# Shaping a minibinder against a PIN family protein

The target is a putative toxin-antitoxin system toxin component of the PIN family, from an Armatimonadota bacterium.

Target sequence: MPQRVVFDSNVIISAIGWGGKPRQCLSLAQDGKVHGLTCSAILDEVHQKLIQKLRFSTDRAQRYIEALREFLEVISTTGEVKGVCKDPKDEAVLECAVLGKASYLVTGDRDHLLPIREFRGILIVSPAEFLRILESDST

Starting minibinder: QNRFLILLAEQVFDKFLEAASKGQLTSEQFERLAELIKELFYYAAQGDYENFNKAFEEFMKILEEAEKQ

Computed backbone of the complex, before any changes:
């Protein structure tokens, strides 16, 4: 069965704006090699960053959000994961992973999410770490 | 499926036009970037994520080099 994976908003933004290992990670969900998960909190943050950081028009940003929903499953969150992080956006990401039964949360956040390393059986990994894990599994 | 890749290719084409309009590109850079744009649309239409990503990375590398000139 394919691994169930949440991508942090910054991984998605990097995949769109710059490519690299974040792009390779997201492509696995596009190709169906992993089961990609998201939630409204993540998608709202992506939408905001596409406009503010990448300077996209609202129309272009909206089209990207629609395209993401074609290959990412949207998980409904309830606010039940609290008190783990200072930033509510990080808590929403963790809740998405918990409720979505993710095996992995892929993030570049070295300050807040990556130091957790593991939360309720969910492995919190960088894009590079995730690619190494999947590469070793395919052998 | 192809929609996300087409959006990326369109975004990259806009970056190419902007760089060209600012006079940032050598003739060699212009020709290579133009070739890569054609490849990106081709790979997007094929759903070829691996070759799309390779072309995307080469495009961004050349554009970054041009911006430093």
């Amino acid at each position: 069965m394919p691994q169930r994976v949440v991508f942090d908003s910054n991984v998605i933004i990097s995949a769109i704006g710059w490519g690299g290992k974040p792009r390779q990670c997201l492509s696995l969900a596009q190709d169906g090699k992993v089961h990609g998960l998201t939630c409204s909190a993540i998608l709202d943050e992506v939408h905001q960053k596409l406009i503010q950081k990448l300077r996209f028009s609202t129309d272009r940003a909206q089209r990207y959000i629609e395209a993401l929903r074609e290959f990412l499953e949207v998980i409904s969150t309830t606010g039940e994961v609290k008190g783990v992080c200072k930033d509510p956006k990080d808590e929403a990401v963790l809740e998405c992973a918990v409720l979505g039964k993710a095996s992995y949360l892929v993030t570049g956040d070295r300050d807040h999410l990556l130091p957790i390393r593991e939360f309720r059986g969910i492995l919190i990994v960088s894009p590079a770490e995730f690619l190494r894990i999947l590469e070793s599994d395919s052998t | 499926q192809n929609r996300f890749l087409i959006l990326l290719a369109e975004q990259v084409f806009d970056k190419f036009l902007e760089a060209a309009s600012k006079g940032q590109l050598t003739s060699e850079q212009f020709e290579r970037l133009a070739e890569l744009i054609k490849e990106l649309f081709y790979y997007a239409a094929q759903g070829d994520y691996e070759n799309f990503n390779k072309a995307f990375e080469e495009f961004m590398k050349i554009l970054e080099e041009a911006e430093k000139q």

Every structure and every effect on binding described here comes from computed models of the complex, and none has been measured.

## Helices 1 and 3

Would Glu10Tyr and Glu57Ile be a setback for this binder? Yes, predicted binding worsens sharply, so the starting design remains the reference, the best design so far against which each step is compared. On binder helix 1, Glu10 only grazes target Arg60, and tyrosine finds no steady partner. On helix 3, isoleucine rests against target Gln24, where Glu57 had no lasting contact. These small shifts do not explain so large a loss.

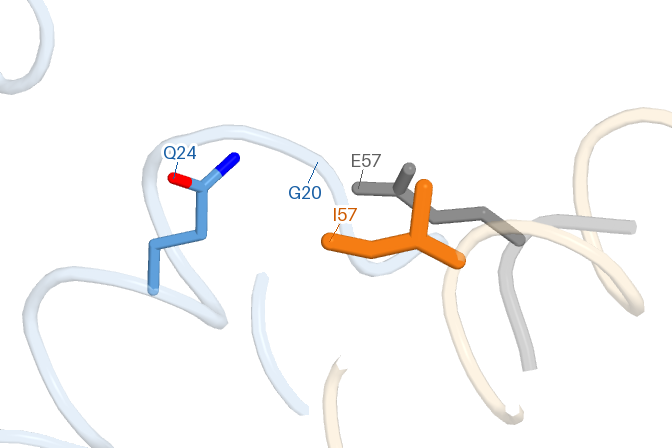
Glu57Ile near target Gly20 and Gln24, with the old side chain in gray, the new one in orange and target residues in blue. Each close-up shows one of several predicted models, with close polar atoms joined by dashes; the description keeps to bonds found in a majority of the models.

Do Arg3Gly, Leu8Tyr and Glu57Tyr undermine what the reference does well? Yes, the prediction is far worse, and the binder can no longer be placed reliably on the target. In the reference, Arg3 lies against target Ala67 and forms a salt bridge with Glu70, while Leu8 nestles among target Ile16, Arg23 and Tyr64. Glycine cannot make that bridge and tends to loosen helices, and tyrosine may be too bulky for the leucine's space. Any of the three mutations could contribute.

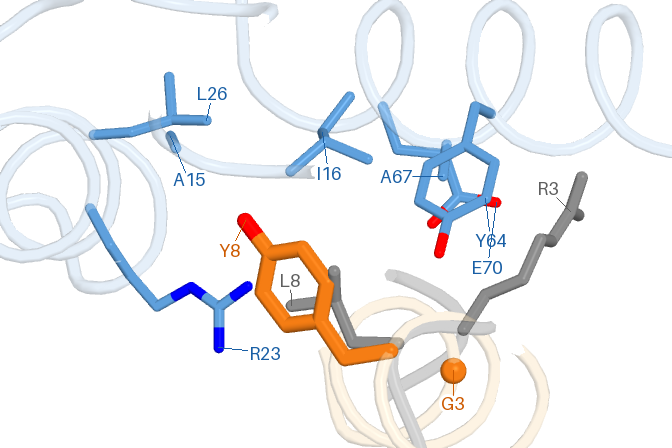
Leu8Tyr and Arg3Gly with target Ile16, Arg23, Tyr64, Ala67 and Glu70.

What does Glu10Gln do to the predicted strength of the complex? Nothing notable, and the reference stays. Glutamine keeps the shape of glutamate without its charge, and the faint touch on target Arg60 disappears. The negative charge here appears dispensable.

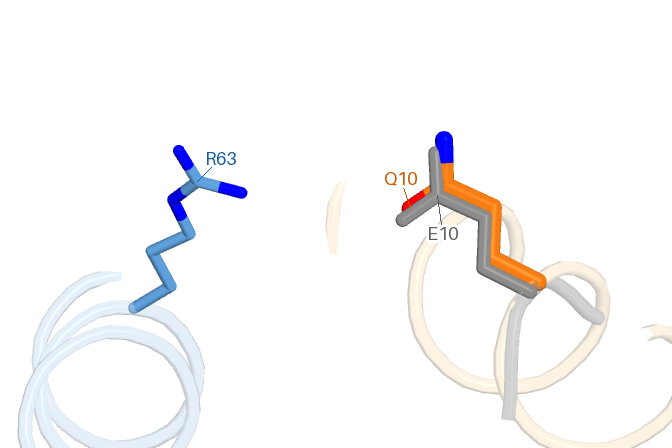
Glu10Gln beside target Arg63.

Would Tyr49Phe and Glu64Gln move the binder backward? No, predicted binding improves, and the pair enters the reference. On helix 3, phenylalanine lies against target Gln30 and Asp31 just as tyrosine did, so that packing needs no hydroxyl. Gln64 brushes target Trp18, whereas Glu64 had no steady partner. The contacts change too little to show which mutation helps.

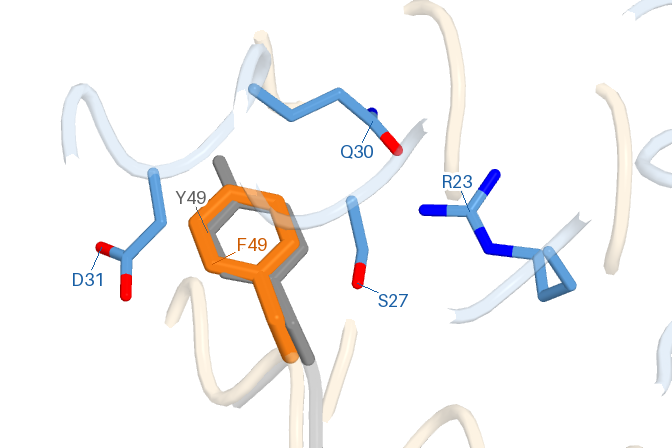
Tyr49Phe with target Arg23, Ser27, Gln30 and Asp31.

## Helix 1 along target Tyr64 and Arg60

Do Leu8Met and Gln11Val erode the reference's hold on the target? Yes, modelled binding is weaker, and both are dropped. Methionine still meets target Ile16 and Arg23 but loses the leucine's packing and backbone hydrogen bond with Tyr64. Valine touches target Phe56 and Tyr64, yet cannot reproduce the hydrogen bonds from Gln11 to Tyr64 and the Ile16 backbone. Binder Phe4 also parts from Tyr64. New contacts with target Gly17 and Trp18 do not compensate, which suggests that the arrangement around Tyr64 matters more.

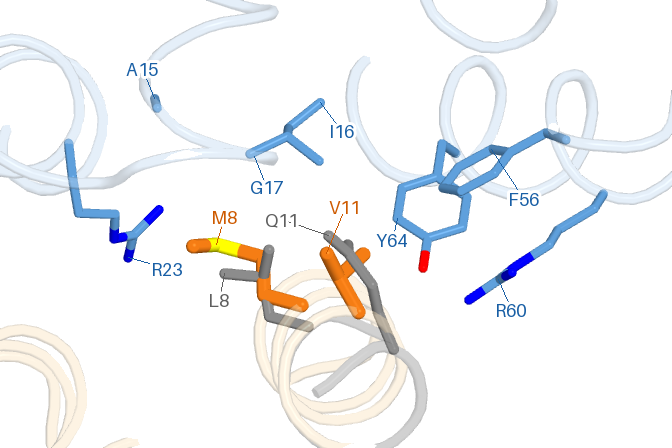
Gln11Val and Leu8Met with target Ile16, Arg23, Phe56 and Tyr64.

How do Leu5Met and Leu7Lys affect the strength of the complex? They are predicted to weaken it greatly, leaving no trustworthy binding arrangement, and neither is kept. Binder Leu5 only skims target Arg23 and Gln30, but Leu7 presses against target Arg63 and Tyr64 and makes a backbone hydrogen bond with the latter. Lysine would put a positive charge beside that arginine, making it the likelier culprit, though it is not tested alone.

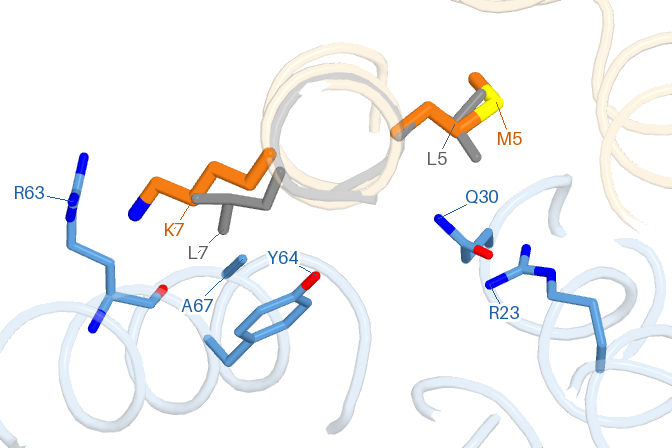
Leu7Lys and Leu5Met laid onto the earlier design's pose, with target Arg23, Gln30, Arg63 and Tyr64.

Would Asp14Glu cost the binder ground? No, in the prediction it stands still, and Asp14 stays. Both acids form a salt bridge from helix 1 to target Arg60. The long, flexible arginine can probably accommodate either length of partner.

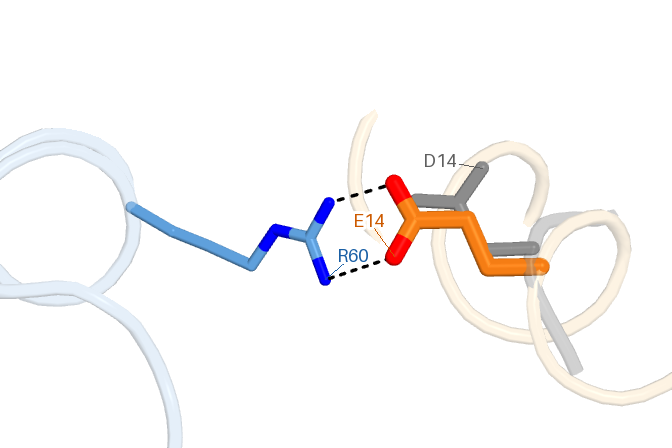
Asp14Glu opposite target Arg60.

## The target's glycine loop and hydrophobic patch

Does Glu57Asp undercut the reference? No, it builds on it, improving predicted binding, and is carried forward. In the current reference, Glu57 hydrogen bonds to the backbone of target Gly20. Aspartate keeps that bond, and the binder's neighboring Phe56 gains contact with target Trp18. A shorter side chain has less freedom to lose on binding and may draw helix 3 closer to this loop.

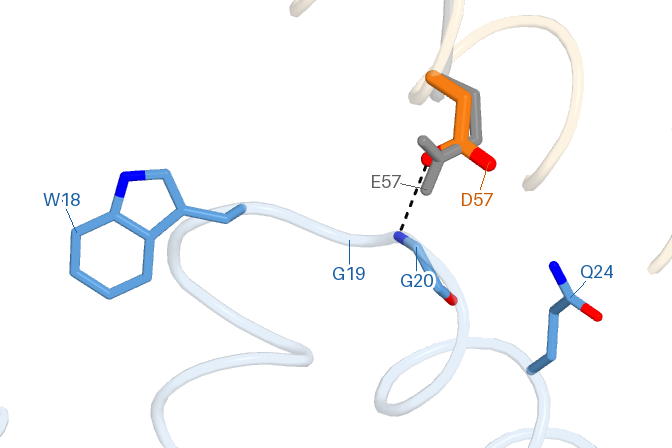
Glu57Asp with target Trp18, Gly19, Gly20 and Gln24.

What does Phe4Leu do to the modelled strength of the complex? Little, and Phe4 is retained. From helix 1, its ring reaches target Ile16, Arg23, Leu26, Gln30, Tyr64, Ala67, Leu68 and Phe71. Leucine keeps only Gln30, Tyr64, Ala67 and Phe71. Binder Leu8 also loses its grip on target Tyr64, while Phe49 picks up target Ser27. A smaller hydrophobic group apparently covers enough of this patch, a reminder that lost contacts need not mean a poorer prediction.

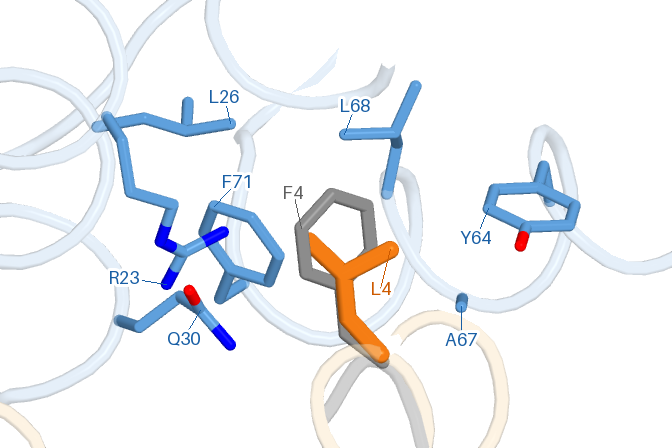
Phe4Leu among target Leu26, Gln30, Tyr64, Ala67, Leu68 and Phe71.

## Around target Arg23 and Gln30

Would Leu7Gln, Gln11Asn and Asn53Glu set the binder back? Yes, predicted binding falls steeply, with no dependable placement on the target, and the reference stands. Glutamine makes the binder's contact with target Arg63 and Tyr64 polar, and asparagine may be too short to copy the hydrogen bonds of Gln11. On helix 3, Asn53 leans on target Arg23 and hydrogen bonds to it and to Ser27. Glutamate might seem a good match for arginine, but it is longer and lacks the amide's hydrogen bond donor. The individual effects cannot be separated.

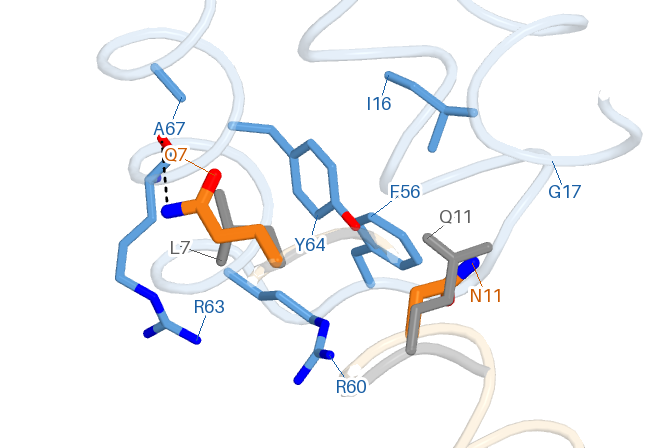
Gln11Asn and Leu7Gln with target Ile16, Phe56, Arg63 and Tyr64.

Do Phe49Gln and Asn53Arg undermine what the reference has achieved? Yes, severely in the model, and both are discarded. Gln49 still lies against target Gln30 and Asp31 and even adds hydrogen bonds to Arg23 and Asp31. Arg53, however, gives up the asparagine's bonds to target Arg23 and Ser27 and settles against Gln24. Repulsion from Arg23 is a plausible cause, as is the loss of the aromatic ring at binder position 49.

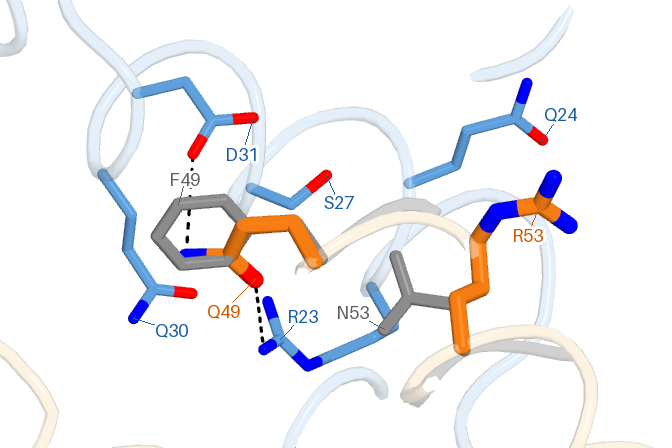
Phe49Gln and Asn53Arg with target Arg23, Gln24, Ser27, Gln30 and Asp31.

What happens to the complex with Asn2Met, Leu5Ala and Glu10Lys? It is predicted to weaken, so the reference is unchanged. Methionine loses the hydrogen bond from Asn2 to target Gln30, although binder Gln1 gains a backbone bond there. Alanine keeps only a faint touch on Gln30, and lysine has no steady partner. Since removing the charge at position 10 was harmless earlier, any harm from lysine may come from bringing a positive charge near target Arg60 and Arg63.

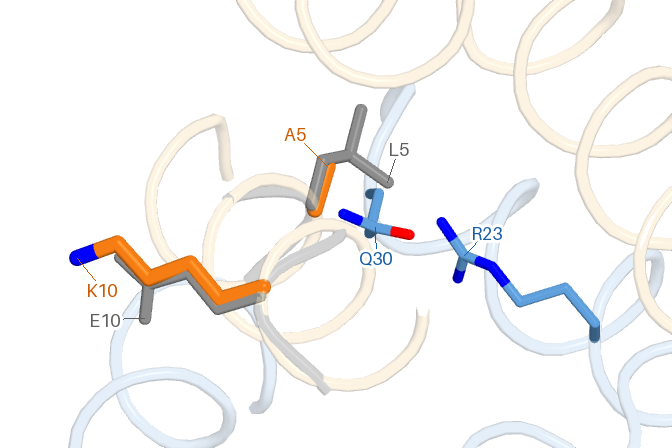
Leu5Ala and Glu10Lys, shown with target Arg23 and Gln30.

## The binder's loops and helical faces

Would Leu25Pro be a move backward? No, computed binding holds level, and Leu25 remains. This position lies in a binder loop, and neither residue makes lasting contact with the target. Loops often accept proline more readily than helices do, which may explain the tolerance.

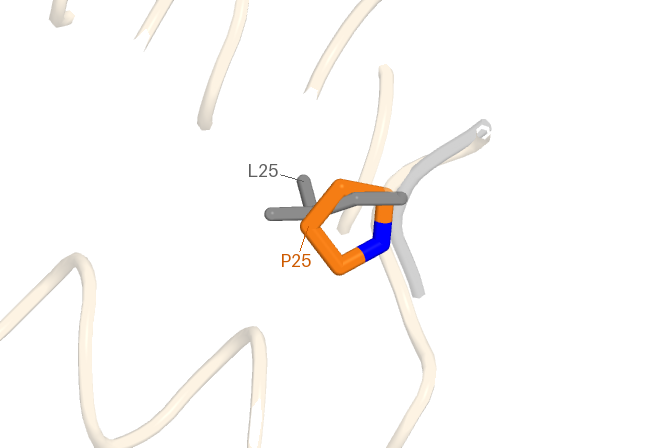
Leu25Pro, with no target residue close enough to be drawn.

Do Gln11Thr, Tyr42Asp and Met60Val spoil the reference's fit? No, predicted binding improves, and all three join the reference. Threonine gives up the bond to the target's Ile16 backbone but keeps the contact with target Phe56 and the hydrogen bond to Tyr64, a bond the similarly shaped valine lacked. On helix 3, Val60 sits against target Trp18, which methionine only brushed. Position 42, on helix 2, has no steady target contact before or after. This step does not isolate the source of the gain.

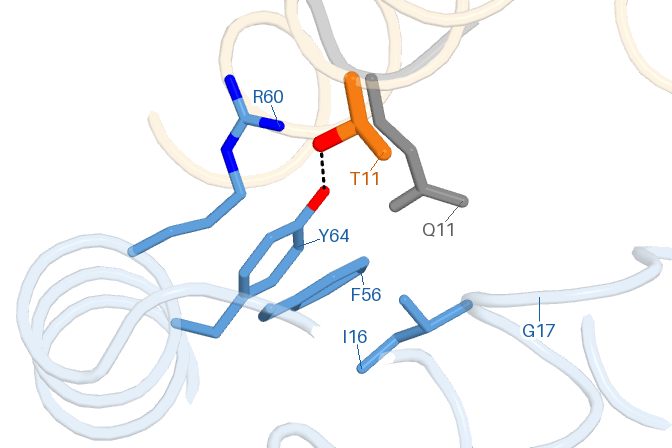
Gln11Thr with target Ile16, Gly17, Phe56, Arg60 and Tyr64.

What do Phe4Leu and Lys15Arg do to the expected strength of the complex? Nothing of note, and neither is adopted. Leucine again covers less of the hydrophobic patch, arginine grazes target Gly17 just as lysine did, and binder Arg3 gains a salt bridge with target Glu66. The result agrees with the earlier tolerance for leucine at position 4.

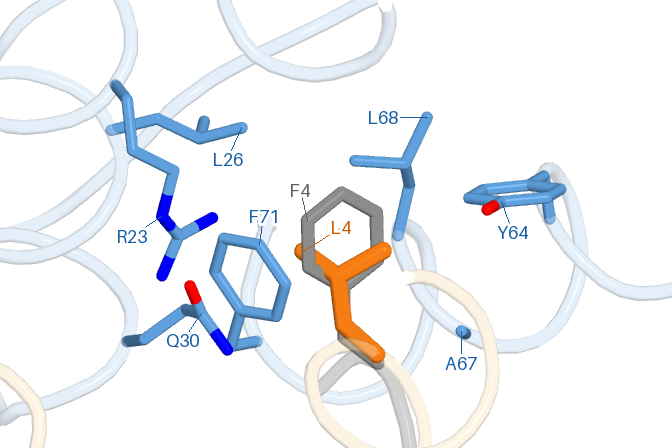
Phe4Leu with target Arg23, Leu26, Gln30, Tyr64, Ala67 and Phe71.

Would Phe49Tyr and Val60Ile leave the binder worse off? No, predicted binding is about the same, and the reference stays. Tyrosine adds a hydrogen bond to the backbone of target Gln30, while isoleucine only skims target Gly17 and Trp18, and binder Asn53 stops packing against target Arg23. Gains and losses may cancel, or both mutations may matter little. Either ring seems workable at position 49.

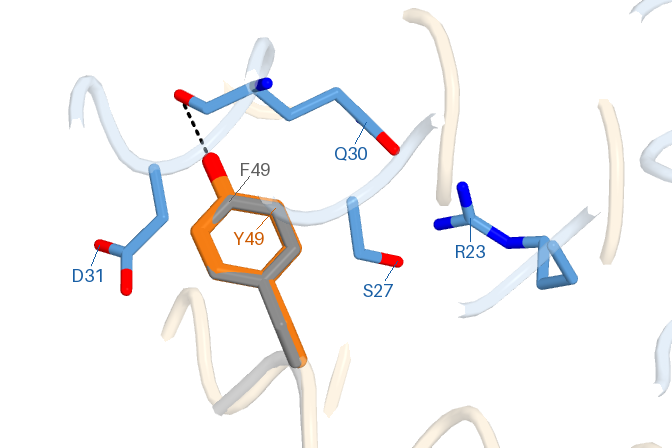
Phe49Tyr with target Arg23, Ser27, Gln30 and Asp31.

Do Asn2Asp and Gly47Ala detract from what the reference does well? No, they improve its predicted binding, and both are kept. Just before helix 1, Asp2 hydrogen bonds to target Gln30, which Asn2 only brushes in this reference. Position 47 has no steady target contact either way, though alanine could stiffen its loop. Binder Phe56 loses its contact with target Trp18, so that contact seems dispensable. Either mutation could account for the improvement.

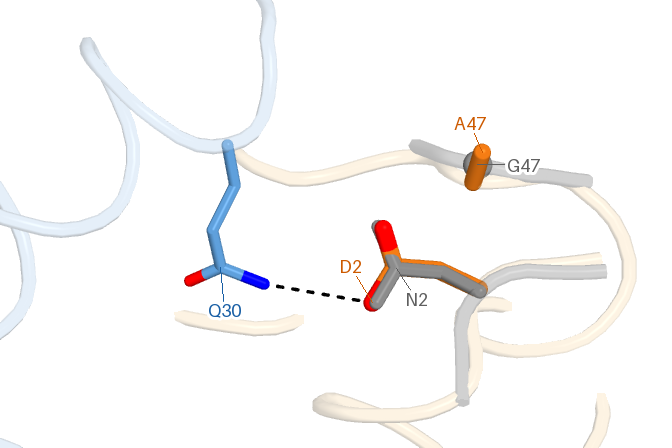
Asn2Asp and Gly47Ala, shown with target Gln30.

## The whole interface

This last reference is the best design overall, with predicted binding far better than the start and a confidently modelled interface. It carries Asn2Asp, Gln11Thr, Tyr42Asp, Gly47Ala, Tyr49Phe, Glu57Asp, Met60Val and Glu64Gln.

Final sequence: QDRFLILLAETVFDKFLEAASKGQLTSEQFERLAELIKELFDYAAQADFENFNKAFDEFVKILQEAEKQ

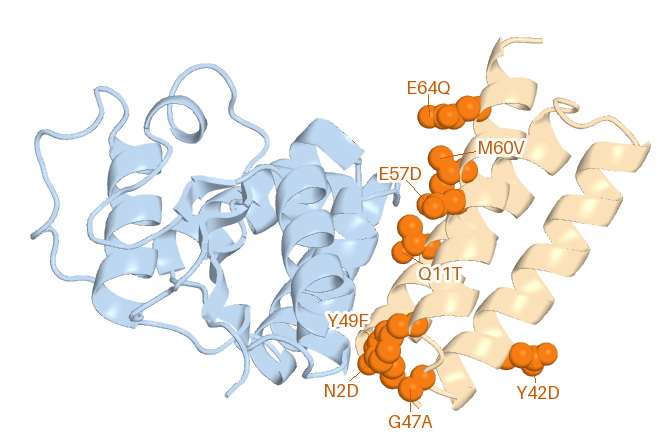
The final complex, with the target in pale blue, the binder in pale orange and side chains that differ from the start as orange spheres.

On binder helix 1, the predictions favor hydrophobic side chains facing the target's Ile16, Tyr64 and Phe71 region: phenylalanine or leucine at position 4, and leucines at 7 and 8. Position 11 appears to suit a residue that hydrogen bonds to target Tyr64, as threonine and glutamine do. Around this core, the best design pairs Arg3 with target Glu66 and Glu70, Glu10 with target Arg63, and Asp14 with target Arg60, while Asp2 bonds to target Gln30. Glutamine at 10 and glutamate at 14 each did about as well when tried.

On helix 3, the predictions favor an aromatic ring at 49 against target Gln30 and Asp31, asparagine at 53 to link target Arg23 and Ser27, and aspartate at 57 for the target's Gly20 backbone, the only gain traced to a single mutation. Binder Phe56 and Val60 add nonpolar contacts with target Gly19 and Trp18, respectively.

The warnings are less certain because they come from combined mutations. The predictions lean against glycine at binder position 3, polar or charged residues at 7, replacing the leucine at 8, losing the hydrogen bond at 11, long charged residues at 53, and positive charges placed near the target's arginines.